# Mutating a minibinder against deoxyribose-phosphate aldolase

The target is deoxyribose-phosphate aldolase from Aquificales.

Target sequence: MIDVRKYIDNAALKPHLSEKEIEEFVLKSEELGIYAVCVNPYHVKLASSIAKKVKVCCVIGFPLGLNKTSVKVKEAVEAVRDGAQELDIVWNLSAFKSEKYDFVVEELKEIFRETPSAVHKVIVETPYLNEEEIKKAVEICIEAGADFIKTSTGFAPRGTTLEEVRLIKSSAKGRIKVKASGGIRDLETAISMIEAGADRIGTSSGISIAEEFLKRHLI

Starting binder: SEEDKIELTPEEIERLVDNLPKLAKTDPEELGQALFAFARLITKKQFAEVHSKVFDYGEKNGLLGNFKKIGLDPDVVKTEEGIFALRDKWNQ

All structures and outcomes here are model-based predictions, untested by experiment.

## 1. R40E

Arg40, in the binder's second helix, forms a salt bridge with target Glu211 and lies against the like-charged Lys28. With R40E, predicted affinity worsens sharply, and the starting design remains the running best. The mutant cannot be placed reliably on the target. Its new carboxylate probably repels Glu211.

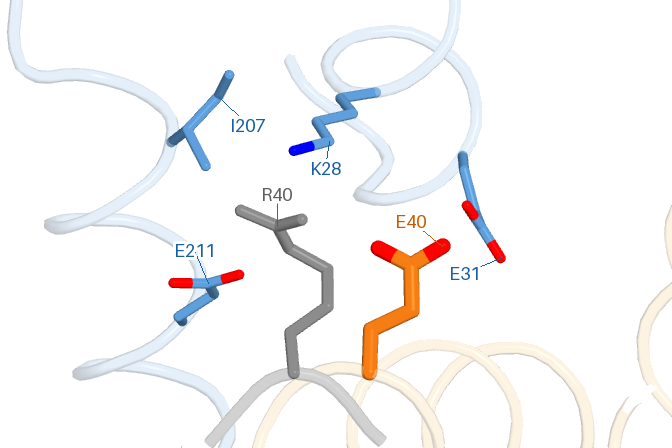
R40E near target Lys28, Glu31, Ile207 and Glu211, with the old side chain gray, the new one orange and target residues blue. In every panel, a dashed line is a polar contact in that particular model; the description keeps to bonds found in a majority of the models.

## 2. F38Y

Binder Phe38, in the second helix, rests against target Lys215, Leu218 and Ile219. For predicted binding, F38Y is detrimental and is dropped. Tyrosine touches Lys215 and hydrogen-bonds to its backbone but loses Leu218 and Ile219. The polar bond apparently cannot repay the lost hydrophobic contact.

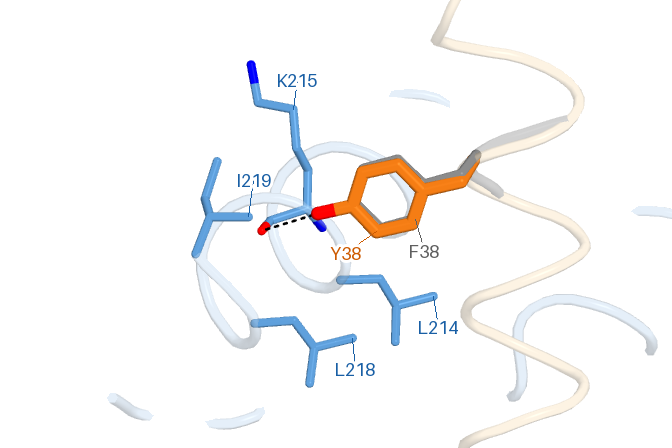
F38Y beside target Leu214, Lys215, Leu218 and Ile219.

## 3. L23N

Leu23, in the binder's first helix, contacts target Leu218. The L23N design is predicted to bind far more loosely and is discarded. No dependable binding arrangement emerges, plausibly because a polar amide is a poor partner for leucine.

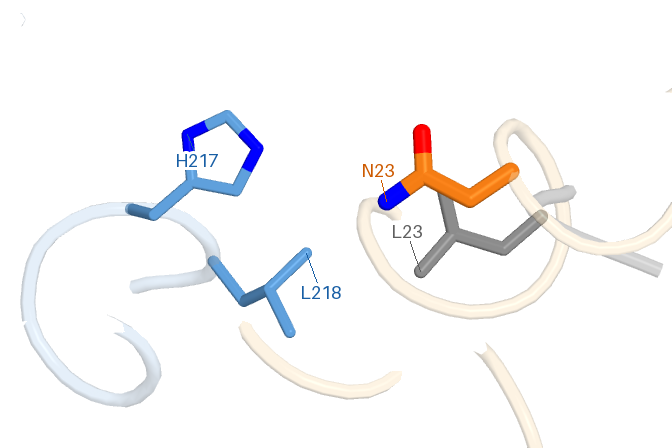
L23N, laid onto the earlier design's pose, near target His217 and Leu218.

## 4. P21R

Binder Pro21, in the first helix, has no steady contact with the target. P21R is expected to raise affinity, and this design becomes the running best.

Arginine makes no lasting contact either. Elsewhere, binder Asn19 and Phe38 gain packing against target Leu218 and Leu214, respectively, while binder Glu30 loses its hydrogen bond to His217 and Ala37 its contact with Glu211. These shifts offer no clear explanation, though removing a proline may steady the helix.

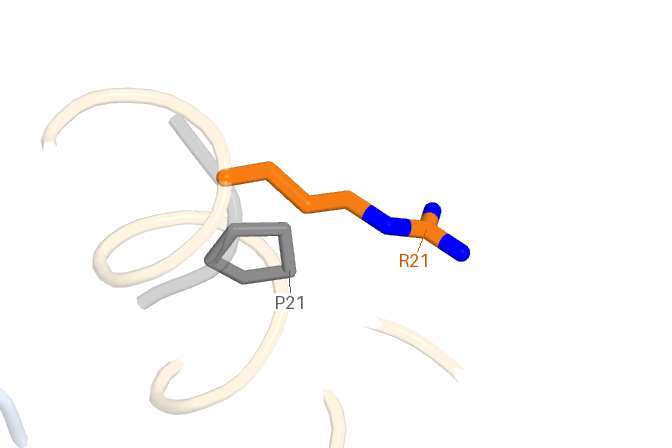
P21R, with no target residue close enough to be drawn.

## 5. L16F

Binder Leu16, in the first helix, sits by target Ile219. With L16F, predicted affinity falls steeply, so leucine stays. The ring reaches both Leu218 and Ile219, but binder Phe38 loses Leu218 and Ala37 loses Leu214. A poorly fitting shape may displace its neighbors, a cost that a new salt bridge from binder Arg87 to target Glu31 does not offset.

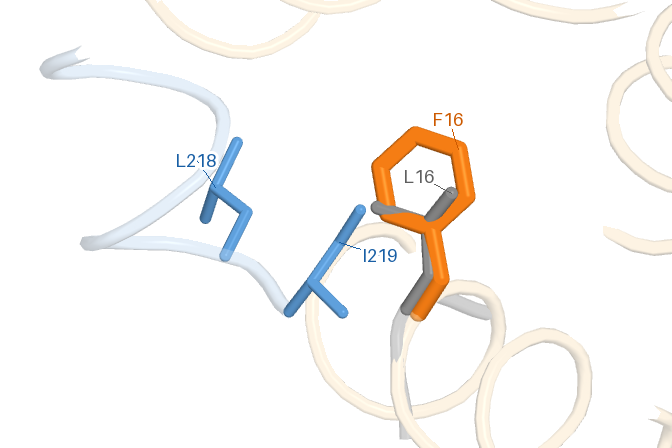
L16F beside target Leu218 and Ile219.

## 6. I6E

In the running best, Ile6 in the binder's opening loop leans on target Lys215. For modelled binding, I6E is beneficial and is carried forward with P21R.

Glutamate forms a salt bridge with Lys215, probably suiting its charged tip better than a hydrocarbon does. Binder Glu30 and Ala37 also regain target His217 and Glu211, although binder Phe84 and Arg87 lose contacts around target Leu27.

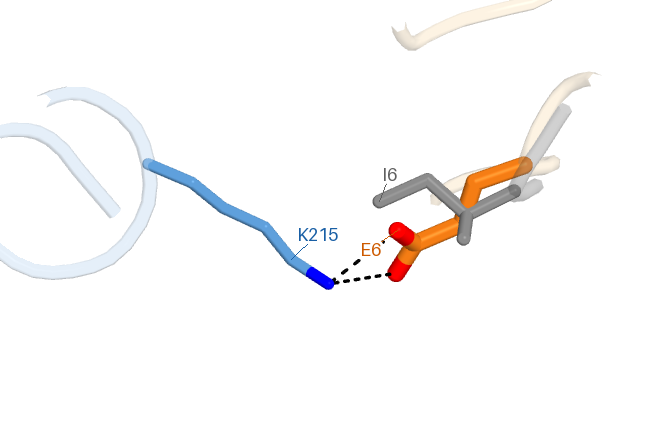
I6E beside target Lys215.

## 7. R40K

Binder Arg40 still pairs with target Glu211 and touches Lys28. The R40K design is predicted to bind more loosely than the running best and is set aside. Lysine loses the salt bridge and the packing but stays near the like-charged Lys28. Engaging Glu211 seems to matter more than simply carrying a positive charge.

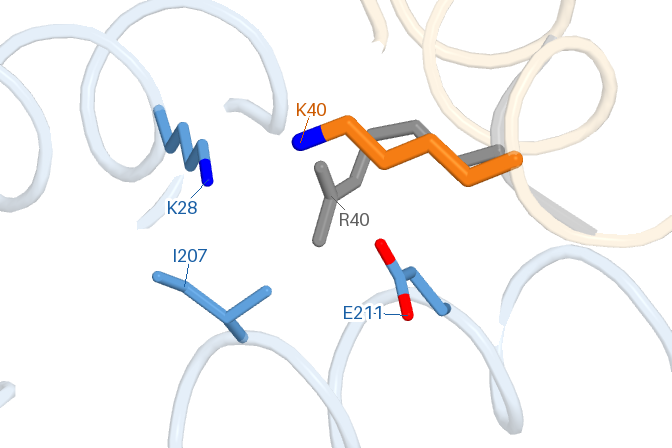
R40K near target Lys28, Ile207 and Glu211.

## 8. L16V+L41A

Binder Leu16 now only grazes target Leu218 and Ile219, while Leu41, in the second helix, lies against Glu211. L16V+L41A is expected to lower affinity greatly, and neither mutation is kept.

Valine touches Ile219, alanine merely brushes Lys215, and binder Phe38 loses target Leu214. Shrinking both side chains may loosen the packing, but their effects cannot be separated.

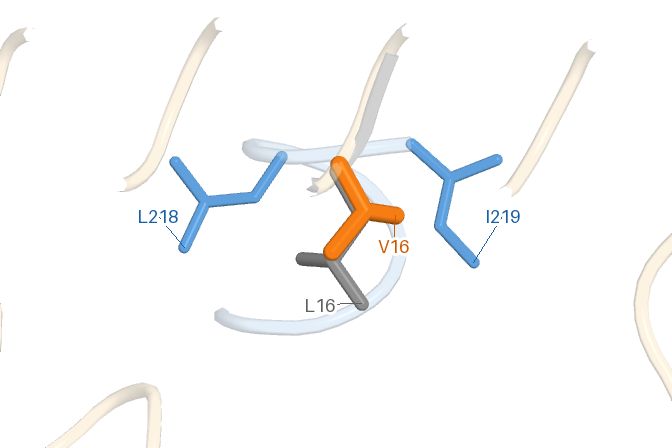
L16V beside target Leu218 and Ile219.

## 9. R40N

Binder Arg40 bridges to target Glu211 from a spot next to Lys28. With R40N, predicted affinity is roughly maintained, and the running best stands. Asparagine hydrogen-bonds to Glu211 and brings no positive charge near Lys28. This suggests a common thread: arginine and asparagine both engage Glu211, whereas lysine fails to and glutamate would repel it.

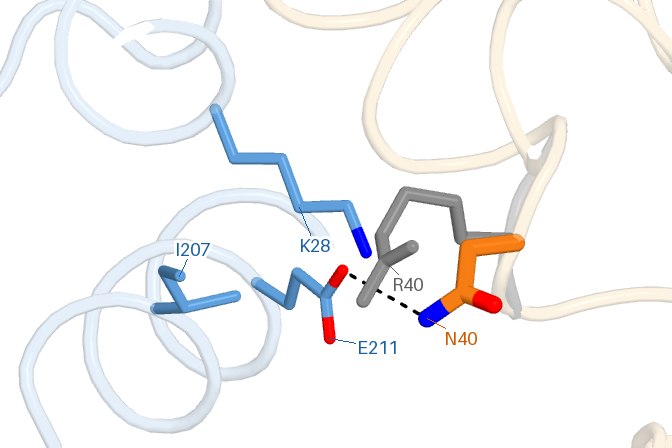
R40N near target Lys28, Ile207 and Glu211.

## 10. E29Y

Binder Glu29, in the second helix, lies along target Lys53 and forms a salt bridge with it. For predicted binding, E29Y is about neutral and is not adopted. Tyrosine only skims Lys53, and binder Ala37 and Arg40 lose packing against target Glu211. The contacts do not explain why these losses cost so little.

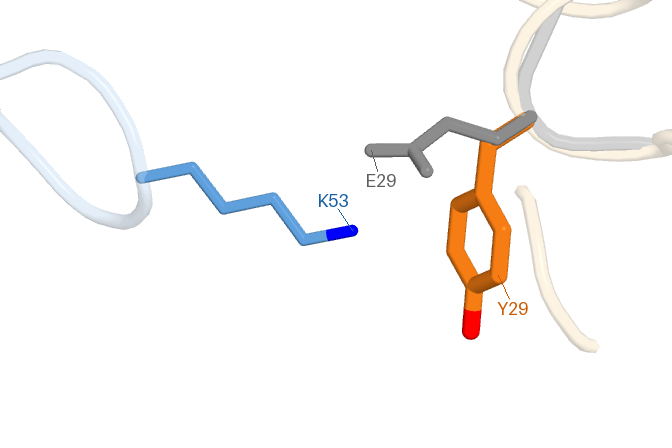
E29Y near target Lys53.

## 11. Q33L

Binder Gln33, in the second helix, hydrogen-bonds to target Arg5 and nestles against Leu32 and Gly33. The Q33L design is predicted to bind less tightly, so the running best is unchanged. Leucine contacts Glu31 and Leu32 but cannot hydrogen-bond, and binder Glu30 loses its bond to target His217. The site probably prefers a side chain that combines packing with a polar bond.

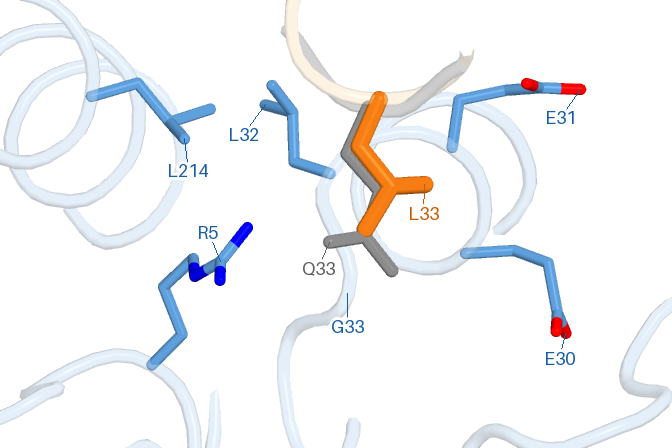
Q33L among target Arg5, Glu31, Leu32 and Gly33.

## 12. L16I

Binder Leu16 makes only glancing contact with target Leu218 and Ile219. L16I is expected to lower affinity markedly and is dropped.

Isoleucine touches Ile219, but binder Leu8 loses that residue, Phe38 loses Leu214 and Glu30 loses His217. Every replacement so far disturbs Phe38's contacts, so leucine's particular shape may serve to position its neighbors.

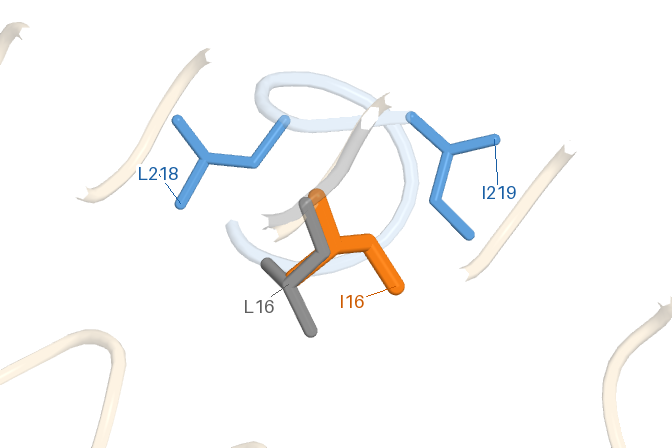
L16I beside target Leu218 and Ile219.

## 13. E12F+A34W

Binder Glu12, in the first helix, touches target Ile219, and Ala34, in the second, sits just at the reach of Leu214 and Leu218. With E12F+A34W, predicted affinity drops severely, and both are discarded. The model finds no trustworthy placement for this binder. Tryptophan may overfill the space around alanine, but the phenylalanine could also be responsible.

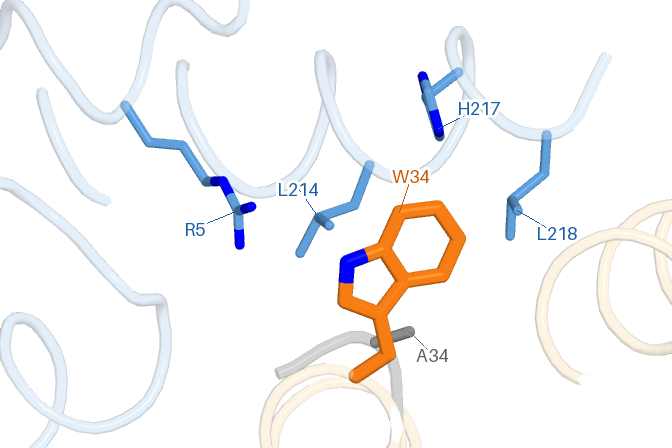
A34W near target Arg5, Leu214, His217 and Leu218.

## 14. E29D+Q33H

Binder Glu29 pairs with target Lys53, while Gln33 bonds to Arg5 and touches Leu32 and Gly33. For predicted binding, E29D+Q33H is beneficial, and both join the running best.

The shorter aspartate keeps the Lys53 salt bridge. Histidine trades the Arg5 bond for one to the backbone of target Glu31 and fits against Glu31, Leu32 and Gly33, although binder Glu30 loses its bond to His217. The ring plausibly supplies the polar bond that leucine lacked, but neither mutation can be credited alone.

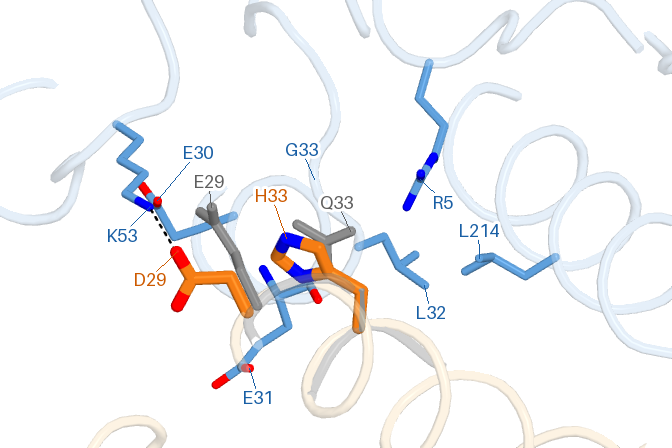
E29D+Q33H near target Arg5, Glu31, Leu32, Gly33 and Lys53.

## 15. D29N

Binder Asp29 holds a salt bridge to target Lys53. The D29N design is predicted to bind more loosely, so aspartate stays. Asparagine, similar in size but neutral, scarcely contacts Lys53, and new contacts from binder Phe84 and Arg87 do not compensate. Charge appears useful for this short side chain, although the earlier tolerance of tyrosine suggests it is not always required.

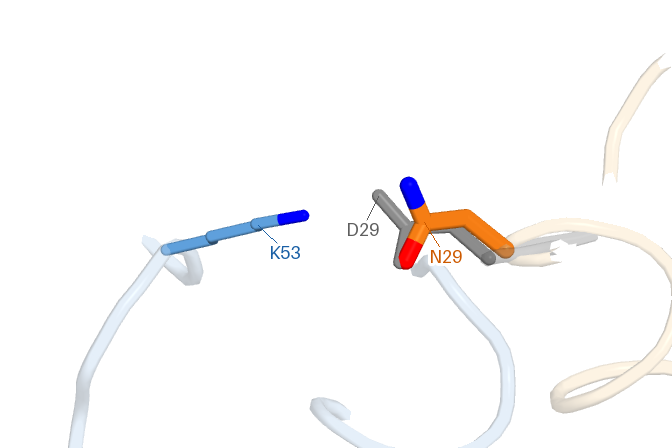
D29N near target Lys53.

## What the predictions favor

The best design carries I6E+P21R+E29D+Q33H. It is predicted to bind far better than the start, with a confidently modelled interface.

Final binder: SEEDKEELTPEEIERLVDNLRKLAKTDPDELGHALFAFARLITKKQFAEVHSKVFDYGEKNGLLGNFKKIGLDPDVVKTEEGIFALRDKWNQ

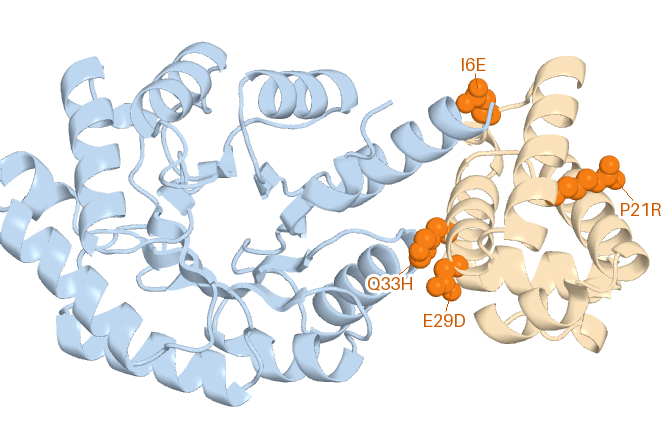
The final complex, with the target pale blue, the binder pale orange and side chains that differ from the start as orange spheres.

The predictions favor close, nonpolar packing around target Leu214, Leu218 and Ile219, supplied by binder Leu8, Leu23, Ala37 and Phe38, with Leu16 preserved behind them. A second patch, target Glu31, Leu32 and Gly33, takes binder Phe36 and a side chain at position 33 that both packs and hydrogen-bonds, such as histidine.

Around these patches, acidic binder residues at 6, 29 and 30 pair with target Lys215, Lys53 and Arg5, respectively. Binder position 40 needs to engage target Glu211, as arginine or asparagine does, with Leu41 alongside. Away from the interface, arginine is preferred to proline at binder position 21.

The changes to avoid in the binder are glutamate or lysine at 40, added polarity at 23 or 38, leucine at 33, asparagine at 29, reshaping Leu16, and bulky aromatics at 12 and 34 together.